The target is an O-methyltransferase from the Bacteroidota/Chlorobiota group, possibly just one domain of it. The site spanned helices, strands and loops, with a hydrophobic patch alongside many charged side chains, most of them acidic.

Target sequence: MSSSPTQVTEEIYQYLRKNFSSEDEFLRQLKLDAKEAGIPEICISEEQGKFLQFFLKSINAKYVLEIGSLAGYSAITMARALPEGGKLIAVEIFDKNARFIEKMAEKAGLADKIEVINADAKDFLADWKPEFELDFVFVDADKKGYKTYFELTTPHIRKGGVFAADNALGFGHIAEPNPKSEPGNVKAIQEMNQILKNSPLYDSCLVTVGDGMAMGIKL

Starting nanobody (VHH): EVQLVESGGGLVQPGGSLTLSCAASGFTRDIKIMAWYRQAPGKKRELVAGVFRFGYTKYMDSVKGRFTISRDNAKNSVYLQMNSLRAEDTAVYYCAASQYASTEEKDYYWGQGTLVTVSS

Here is the predicted structure of the unmutated complex.
């Protein structure tokens, strides 16, 4: 037994990619097509995607909201874990990205599960009155917006549902009191982590998969 | 052939109510957005309300709290409940539908329009 956590080395990461990956040829090609379409090449890692699928199944998630879908890599990854009748709402501010996600969702056979909302997420959440409660919220958008997205999504999450904010390890800088690399983003993530930790509405932890996820179970 | 058929327009007094209905047919894929637009004489057509397939709704500011949009996905139908009608709501109301999540009008199919007149 170890008295400290094992580091995920490059060799361990390659072992995870080979054995416990959510990425198939379709998702690999999606990343290439997104690059050609001029969409940022930022997506969750393959083992993080597998964890998300595993987690969604373990909580019997049916209704998912994603904020910051970009090219739809994570949206498709998570939607593949949803049951028949499951729904994922992917909020994307840029029209080109929204059209790309719809095209990819259709090609993946997930058009009946994924709805893309082409809107600013703050505007969407302010006016949104869903007929169902959310089981899971995944936030991977502008880091300064995390607090607002947390506050606006919380009323829509059922008891026992989960809020998750990506990049909780702050690109490796989360423990730095005065981060020098991406200080605005890292400070916003540090703030979000503390807000979730201190919220009386959640039982929370930080899951160290990918660049980490701050996760809270709605009480 | 894609068709959008509106109904429910008419003459109503200020403060009154109307329900507009629109049935869509001929679509080969799921309709992502259904919407109501209106055009008053001498003005450009403007979005009144829209609804996405999973129930997200958007309204122009002047109708918020007075109008309610809803849709029935099984019937490919959209409805506009208009309450507390005002003279400025007088317009031809058009049903619109898109197979894309984009709000760009170039991708929309349009109905023929139904006239709503709010007058004493």
């Amino acid at each position: 037994m170890s008295s400290s956590p094992t580091q995920v080395t490059e060799e361990i990461y390659q072992y995870l990619r080979k054995n416990f990956s959510s990425e198939d040829e379709f998702l690999r090609q999606l990343k290439l097509d997104a690059k050609e379409a001029g969409i940022p090449e930022i997506c969750i890692s393959e083992e993080q995607g597998k964890f998300l699928q595993f987690f969604l199944k373990s909580i019997n998630a049916k209704y998912v909201l994603e904020i910051g879908s970009l090219a739809g890599y994570s949206a498709i990854t998570m939607a593949r874990a949803l049951p028949e009748g499951g729904k994922l709402i992917a909020v994307e501010i840029f029209d080109k990205n929204a059209r790309f996600i719809e095209k990819m969702a259709e090609k993946a056979g997930l058009a009946d599960k994924i709805e893309v909302i082409n809107a600013d997420a703050k505007d969407f959440l302010a006016d949104w009155k869903p007929e169902f409660e959310l089981d899971f919220v995944f936030v991977d958008a502008d880091k300064k917006g995390y607090k607002t997205y947390f506050e606006l999504t919380t009323p829509h999450i059922r008891k026992g549902g989960v809020f998750a904010a990506d990049n909780a390890l702050g690109f490796g800088h989360i423990a730095e009191p005065n981060p020098k690399s991406e200080p605005g983003n890292v400070k916003a993530i540090q703030e979000m982590n503390q807000i979730l930790k201190n919220s009386p509405l959640y039982d929370s932890c930080l899951v160290t998969v990918g660049d980490g996820m701050a996760m809270g179970i709605k009480l | 052939e894609v068709q959008l058929v509106e109904s429910g327009g008419g003459l109503v007094q200020p403060g009154g109510s109307l329900t507009l209905s629109c049935a869509a047919s001929g679509f080969t894929r799921d309709i992502k957005i259904m919407a109501w637009y209106r055009q008053a004489p001498g003005k450009k057509r403007e979005l009144v309300a829209g609804v996405f397939r999973f129930g997200y709704t958007k309204y122009m500011d002047s109708v918020k709290g007075r109008f309610t949009i809803s849709r029935d996905n099984a019937k490919n139908s959209v409805y506009l409940q208009m309450n507390s009608l005002r003279a400025e709501d007088t317009a031809v109301y058009y049903c619109a539908a898109s197979q894309y999540a984009s709000t760009e009008e170039k991708d929309y199919y349009w109905g023929q329009g139904t006239l709503v007149t709010v007058s004493s």

All structures and binding outcomes here came from computation, and none was measured. Residues are numbered sequentially along each chain, without an antibody numbering scheme.

In the starting design, the first lead, CDR2 lay against the target's Glu115, Ile117, Phe124 and Trp128. CDR3 faced the target's helical Asp95, Arg99 and Glu102, and CDR1 reached its Glu106.

The first mutant, with proline in place of Tyr100 in CDR3, was predicted to bind far worse. The tyrosine had only grazed the target's Arg99 and Glu102, yet the mutant could not be placed with confidence. Proline restricts the backbone and may have distorted the loop.

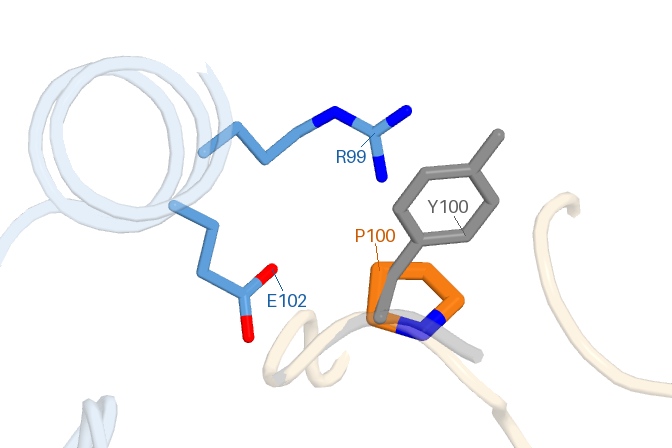
Proline (orange) in place of Tyr100 (gray), with the target's Arg99 and Glu102 (blue). Here and below, any dashes link polar atoms that lie close in one sampled model; the text goes by what most predictions agree on, which may be fewer bonds.

Aspartate in place of Glu104, also in CDR3, left predicted binding about the same. The glutamate had sat near the target's similarly charged Asp95, whereas the shorter acid only brushed Asp95 and Arg99. The binder's Lys32 gained a salt bridge to the target's Glu102, but the overall result did not displace the lead.

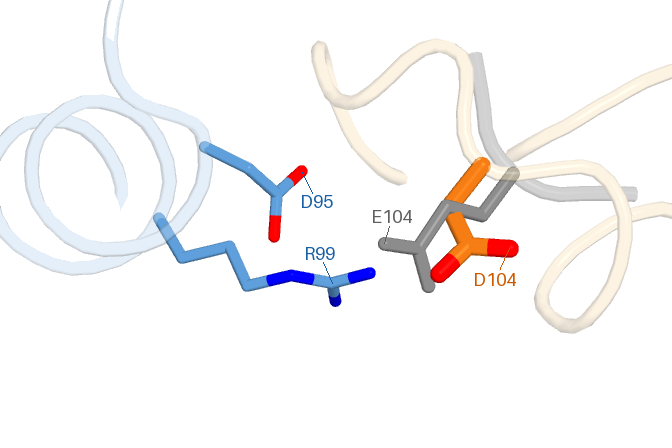
Aspartate in place of Glu104, with the target's Asp95 and Arg99.

Lysine in place of Arg53 in CDR2 was computed to be unfavorable. Arginine had hydrogen-bonded to the target backbone at Ala111 and Ile114, while its own backbone bonded to the target's Glu115. No reliable binding mode emerged with lysine, suggesting that charge alone could not substitute for arginine's reach and multiple hydrogen-bond donors.

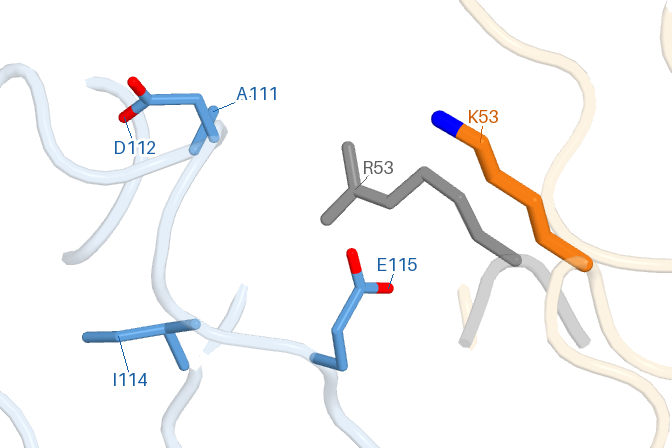
Lysine in place of Arg53, with the target's Ala111, Asp112, Ile114 and Glu115.

With arginine in place of Glu104, predicted binding was essentially unchanged, and the lead stood. The new side chain formed a salt bridge with the target's Asp95 but approached its positive Arg99, perhaps trading one repulsion for another.

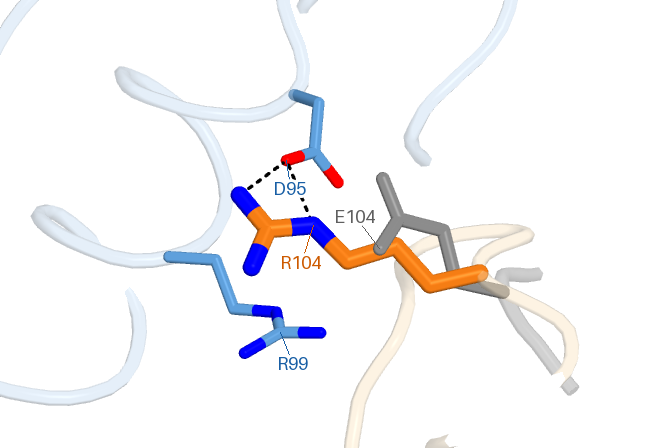
Arginine in place of Glu104, with the target's Asp95 and Arg99.

A mutant combining glycine in place of Phe52 with threonine in place of Tyr100 was less likely to bind, by the model. The CDR2 phenylalanine had rested on the target's Glu115 and Ile117, and the mutant's placement was uncertain. Losing that ring is a plausible cause, though the two replacements were not tested separately.

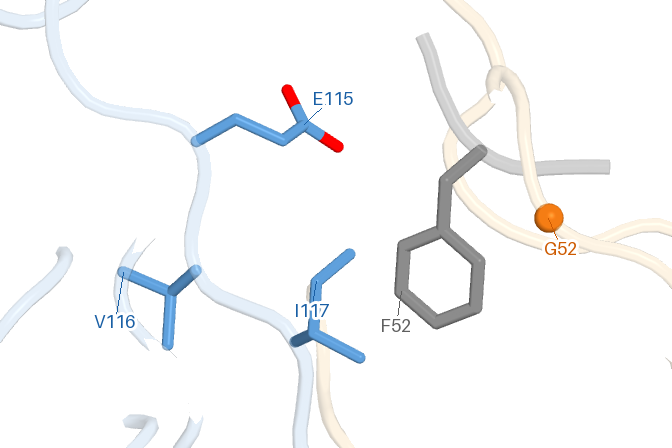
Glycine in place of Phe52, with the target's Glu115, Val116 and Ile117.

Glutamate in place of Lys106 in CDR3 was predicted to diminish binding. The lysine had been close to the target's Arg99, so reversing its charge might have relieved repulsion. Instead, the model found no convincing complex, which the contacts did not explain.

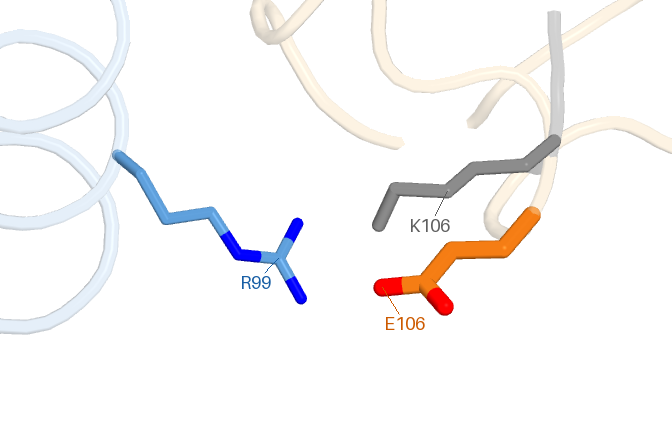
Glutamate in place of Lys106, with the target's Arg99.

Threonine in place of Tyr56, together with arginine in place of Lys106, gave a mutant predicted to bind worse. Tyr56 in CDR2 had covered the target's Ile117, Phe124 and Trp128, and no dependable pose remained. Threonine was probably too small for that patch, but the arginine, which kept a positive charge at a position near the target's Arg99, may have contributed.

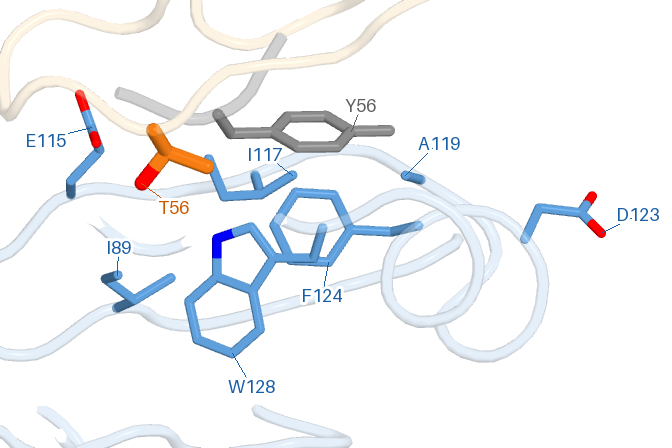
Threonine in place of Tyr56, with target residues including Ile117, Phe124 and Trp128.

Arginine in place of Lys32 in CDR1 was predicted to boost binding. Lysine had made only glancing contact with the target's Glu102, Ala111 and Glu115, while arginine formed a salt bridge with Glu102. The binder's Arg53 also gained one with the target's Glu115. Arginine's longer reach likely suited this acidic surface, and the mutant became the current lead.

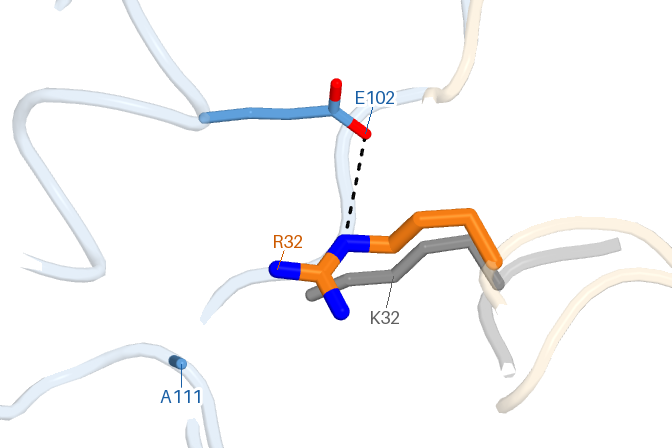
Arginine in place of Lys32, with the target's Glu102 and Ala111.

On that background, tyrosine in place of Phe52 was computed to be favorable and was carried forward with Arg32. The ring still lay against the target's Glu115 and Ile117, while the binder's Ser102 lost a hydrogen bond to the target's Arg99. A hydroxyl may suit these partly polar surroundings, but the contacts did not account for the gain.

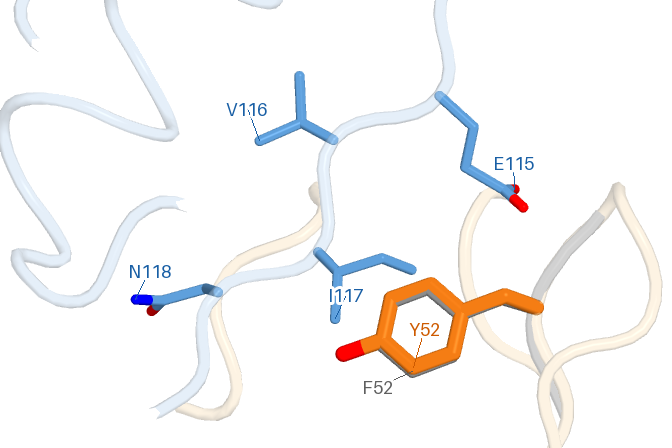
Tyrosine in place of Phe52, with the target's Glu115, Val116, Ile117 and Asn118.

The mutant with glycine in place of Arg29 and proline in place of Tyr100 was predicted to bind worse than the current lead. Arg29 in CDR1 had formed a salt bridge with the target's Glu106, whereas glycine made no lasting contact. Proline, like tyrosine, only skimmed the target's Arg99 and Glu102. Since proline alone had been unfavorable earlier, the cost of losing the bridge remained unclear.

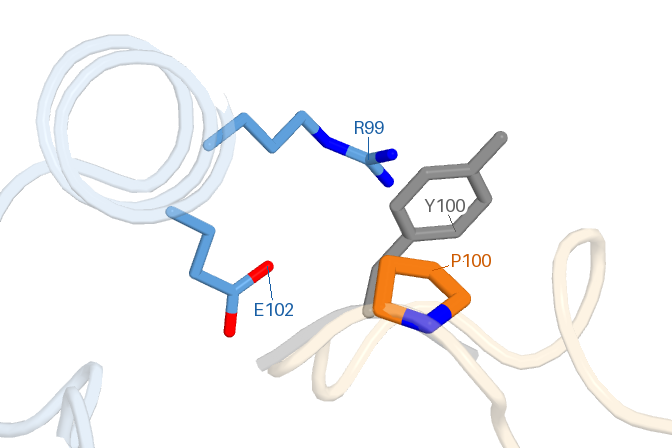
Proline in place of Tyr100, with the target's Arg99 and Glu102.

Pairing glutamate in place of Tyr56 with histidine in place of Tyr100 was computed to be strongly unfavorable. Glutamate touched the target's Ile89, Ile117 and Phe124, but lost the tyrosine's packing against Asp127 and Trp128 and sat near the negative Glu115. Histidine gained a hydrogen bond to the target's Glu102. An acid on the hydrophobic patch was the likelier problem, although neither replacement was isolated.

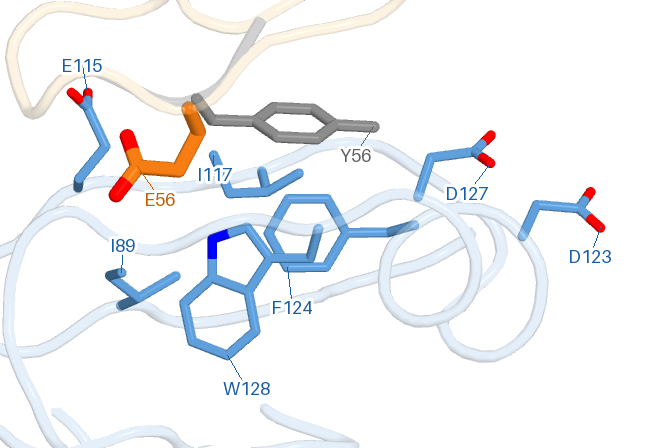
Glutamate in place of Tyr56, with target residues including Ile89, Glu115, Ile117, Phe124 and Trp128.

With phenylalanine in place of Tyr56, the nanobody was less likely to bind, by the model. The ring kept the target's Ile117, Phe124 and Trp128 and added Ile89 and Pro130, but no longer met Asp127. Tyrosine's hydroxyl may have been a better match for the patch's polar rim.

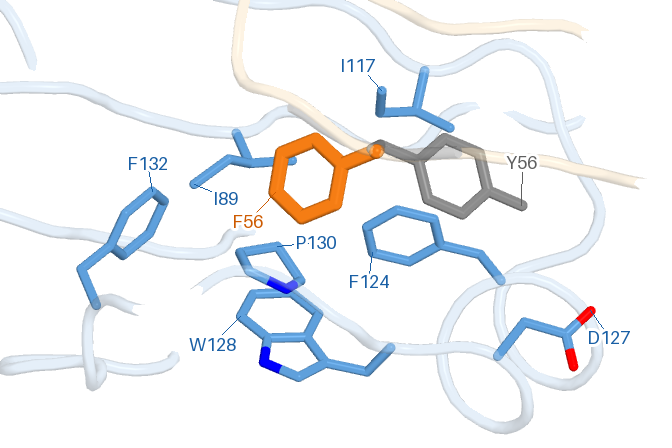
Phenylalanine in place of Tyr56, with target residues including Ile117, Phe124, Asp127 and Trp128.

Aspartate in place of Lys58 in CDR2 was predicted to diminish binding. Lysine had lightly touched the target's Asp127, and the replacement put two acids close together, where they probably repelled each other.

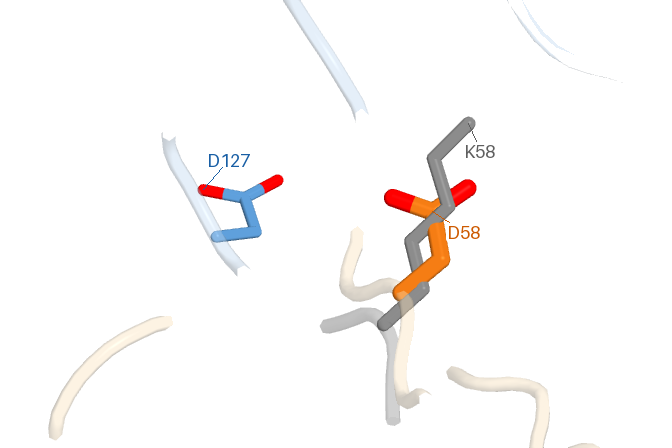
Aspartate in place of Lys58, with the target's Asp127.

Phenylalanine in place of Ala101 in CDR3 produced a mutant predicted to bind far worse. Alanine had nestled against the target's Glu102 and Val116, with a hydrogen bond from its backbone to that glutamate. The mutant had no well-defined pose, most likely because the ring did not fit.

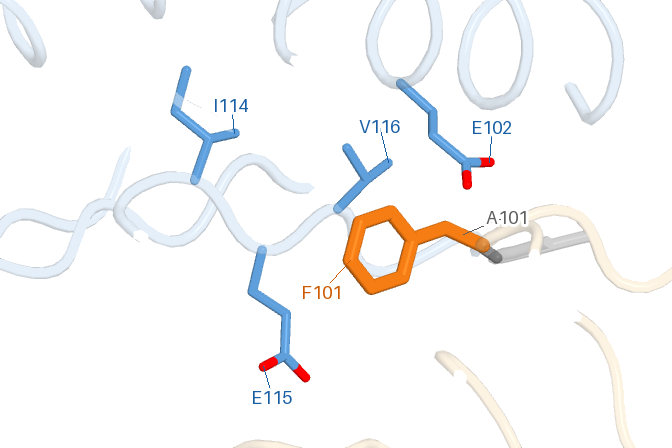
Phenylalanine in place of Ala101, with the target's Glu102, Ile114, Glu115 and Val116.

Isoleucine in place of Asp30, combined with leucine in place of Phe54, was predicted to boost binding, and both were kept. In CDR1, aspartate had made no stable contact, while isoleucine leaned on the target's Asp112. In CDR2, phenylalanine had lain across the target's Lys87, Lys113, Ile114 and Glu115, with a backbone hydrogen bond to the last; leucine packed against Ile89 and Glu115.

Neighboring contacts shifted too. The binder's Arg32 gained a hydrogen bond to the target's Ala111 backbone and a salt bridge with Glu115. The binder's Tyr52 left Glu115 and bonded to the target's Asn118 backbone, while Arg53 lost its bonds to the target's Ala111 and Ile114. Removing an acid near an acidic surface may have helped, as may the repacking of CDR2, but the credit belongs to the pair.

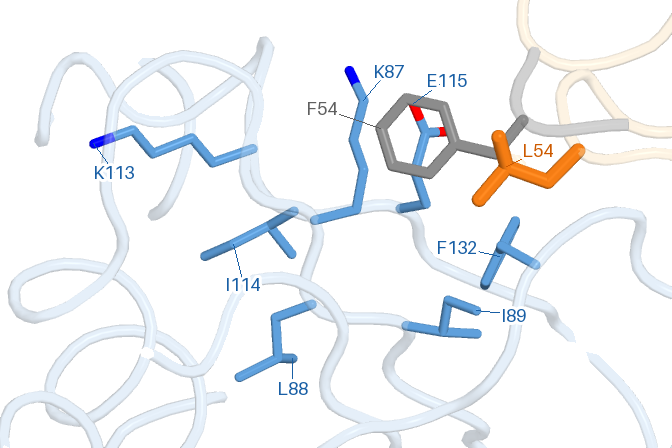
Leucine in place of Phe54, with target residues including Lys87, Ile89 and Glu115.

The best design therefore carried Ile30, Arg32, Tyr52 and Leu54. It was predicted to bind far better than the start, with moderate confidence in the modelled interface.

Final sequence: EVQLVESGGGLVQPGGSLTLSCAASGFTRIIRIMAWYRQAPGKKRELVAGVYRLGYTKYMDSVKGRFTISRDNAKNSVYLQMNSLRAEDTAVYYCAASQYASTEEKDYYWGQGTLVTVSS

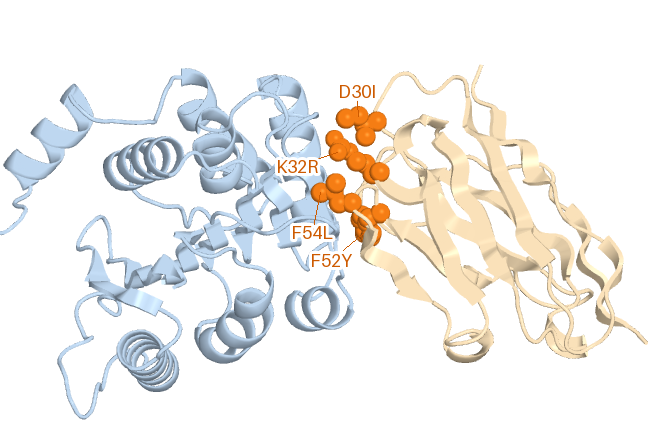
The final complex, with the target in pale blue, the binder in pale orange and the side chains that differ from the start as orange spheres.

For this target, the predictions favored a CDR2 with tyrosines at 52 and 56, the first on the target's Ile117 and the second spanning its Ile117, Phe124 and Trp128. They preferred arginine to lysine at binder positions 32 and 53, both of which ended up paired with the target's Glu115, and they favored the aliphatic Ile30 and Leu54 as a pair. The binder's Arg29 and Asp107 supplied further salt bridges, to the target's Glu106 and Arg99, though neither was tested alone. In CDR3, a small side chain suited position 101, while 104 tolerated either charge. The choices to avoid in the binder, by the model, were proline at 100, a bulky ring at 101, acids at 58 or 106, and probably any loss of the aromatic rings at 52 and 56.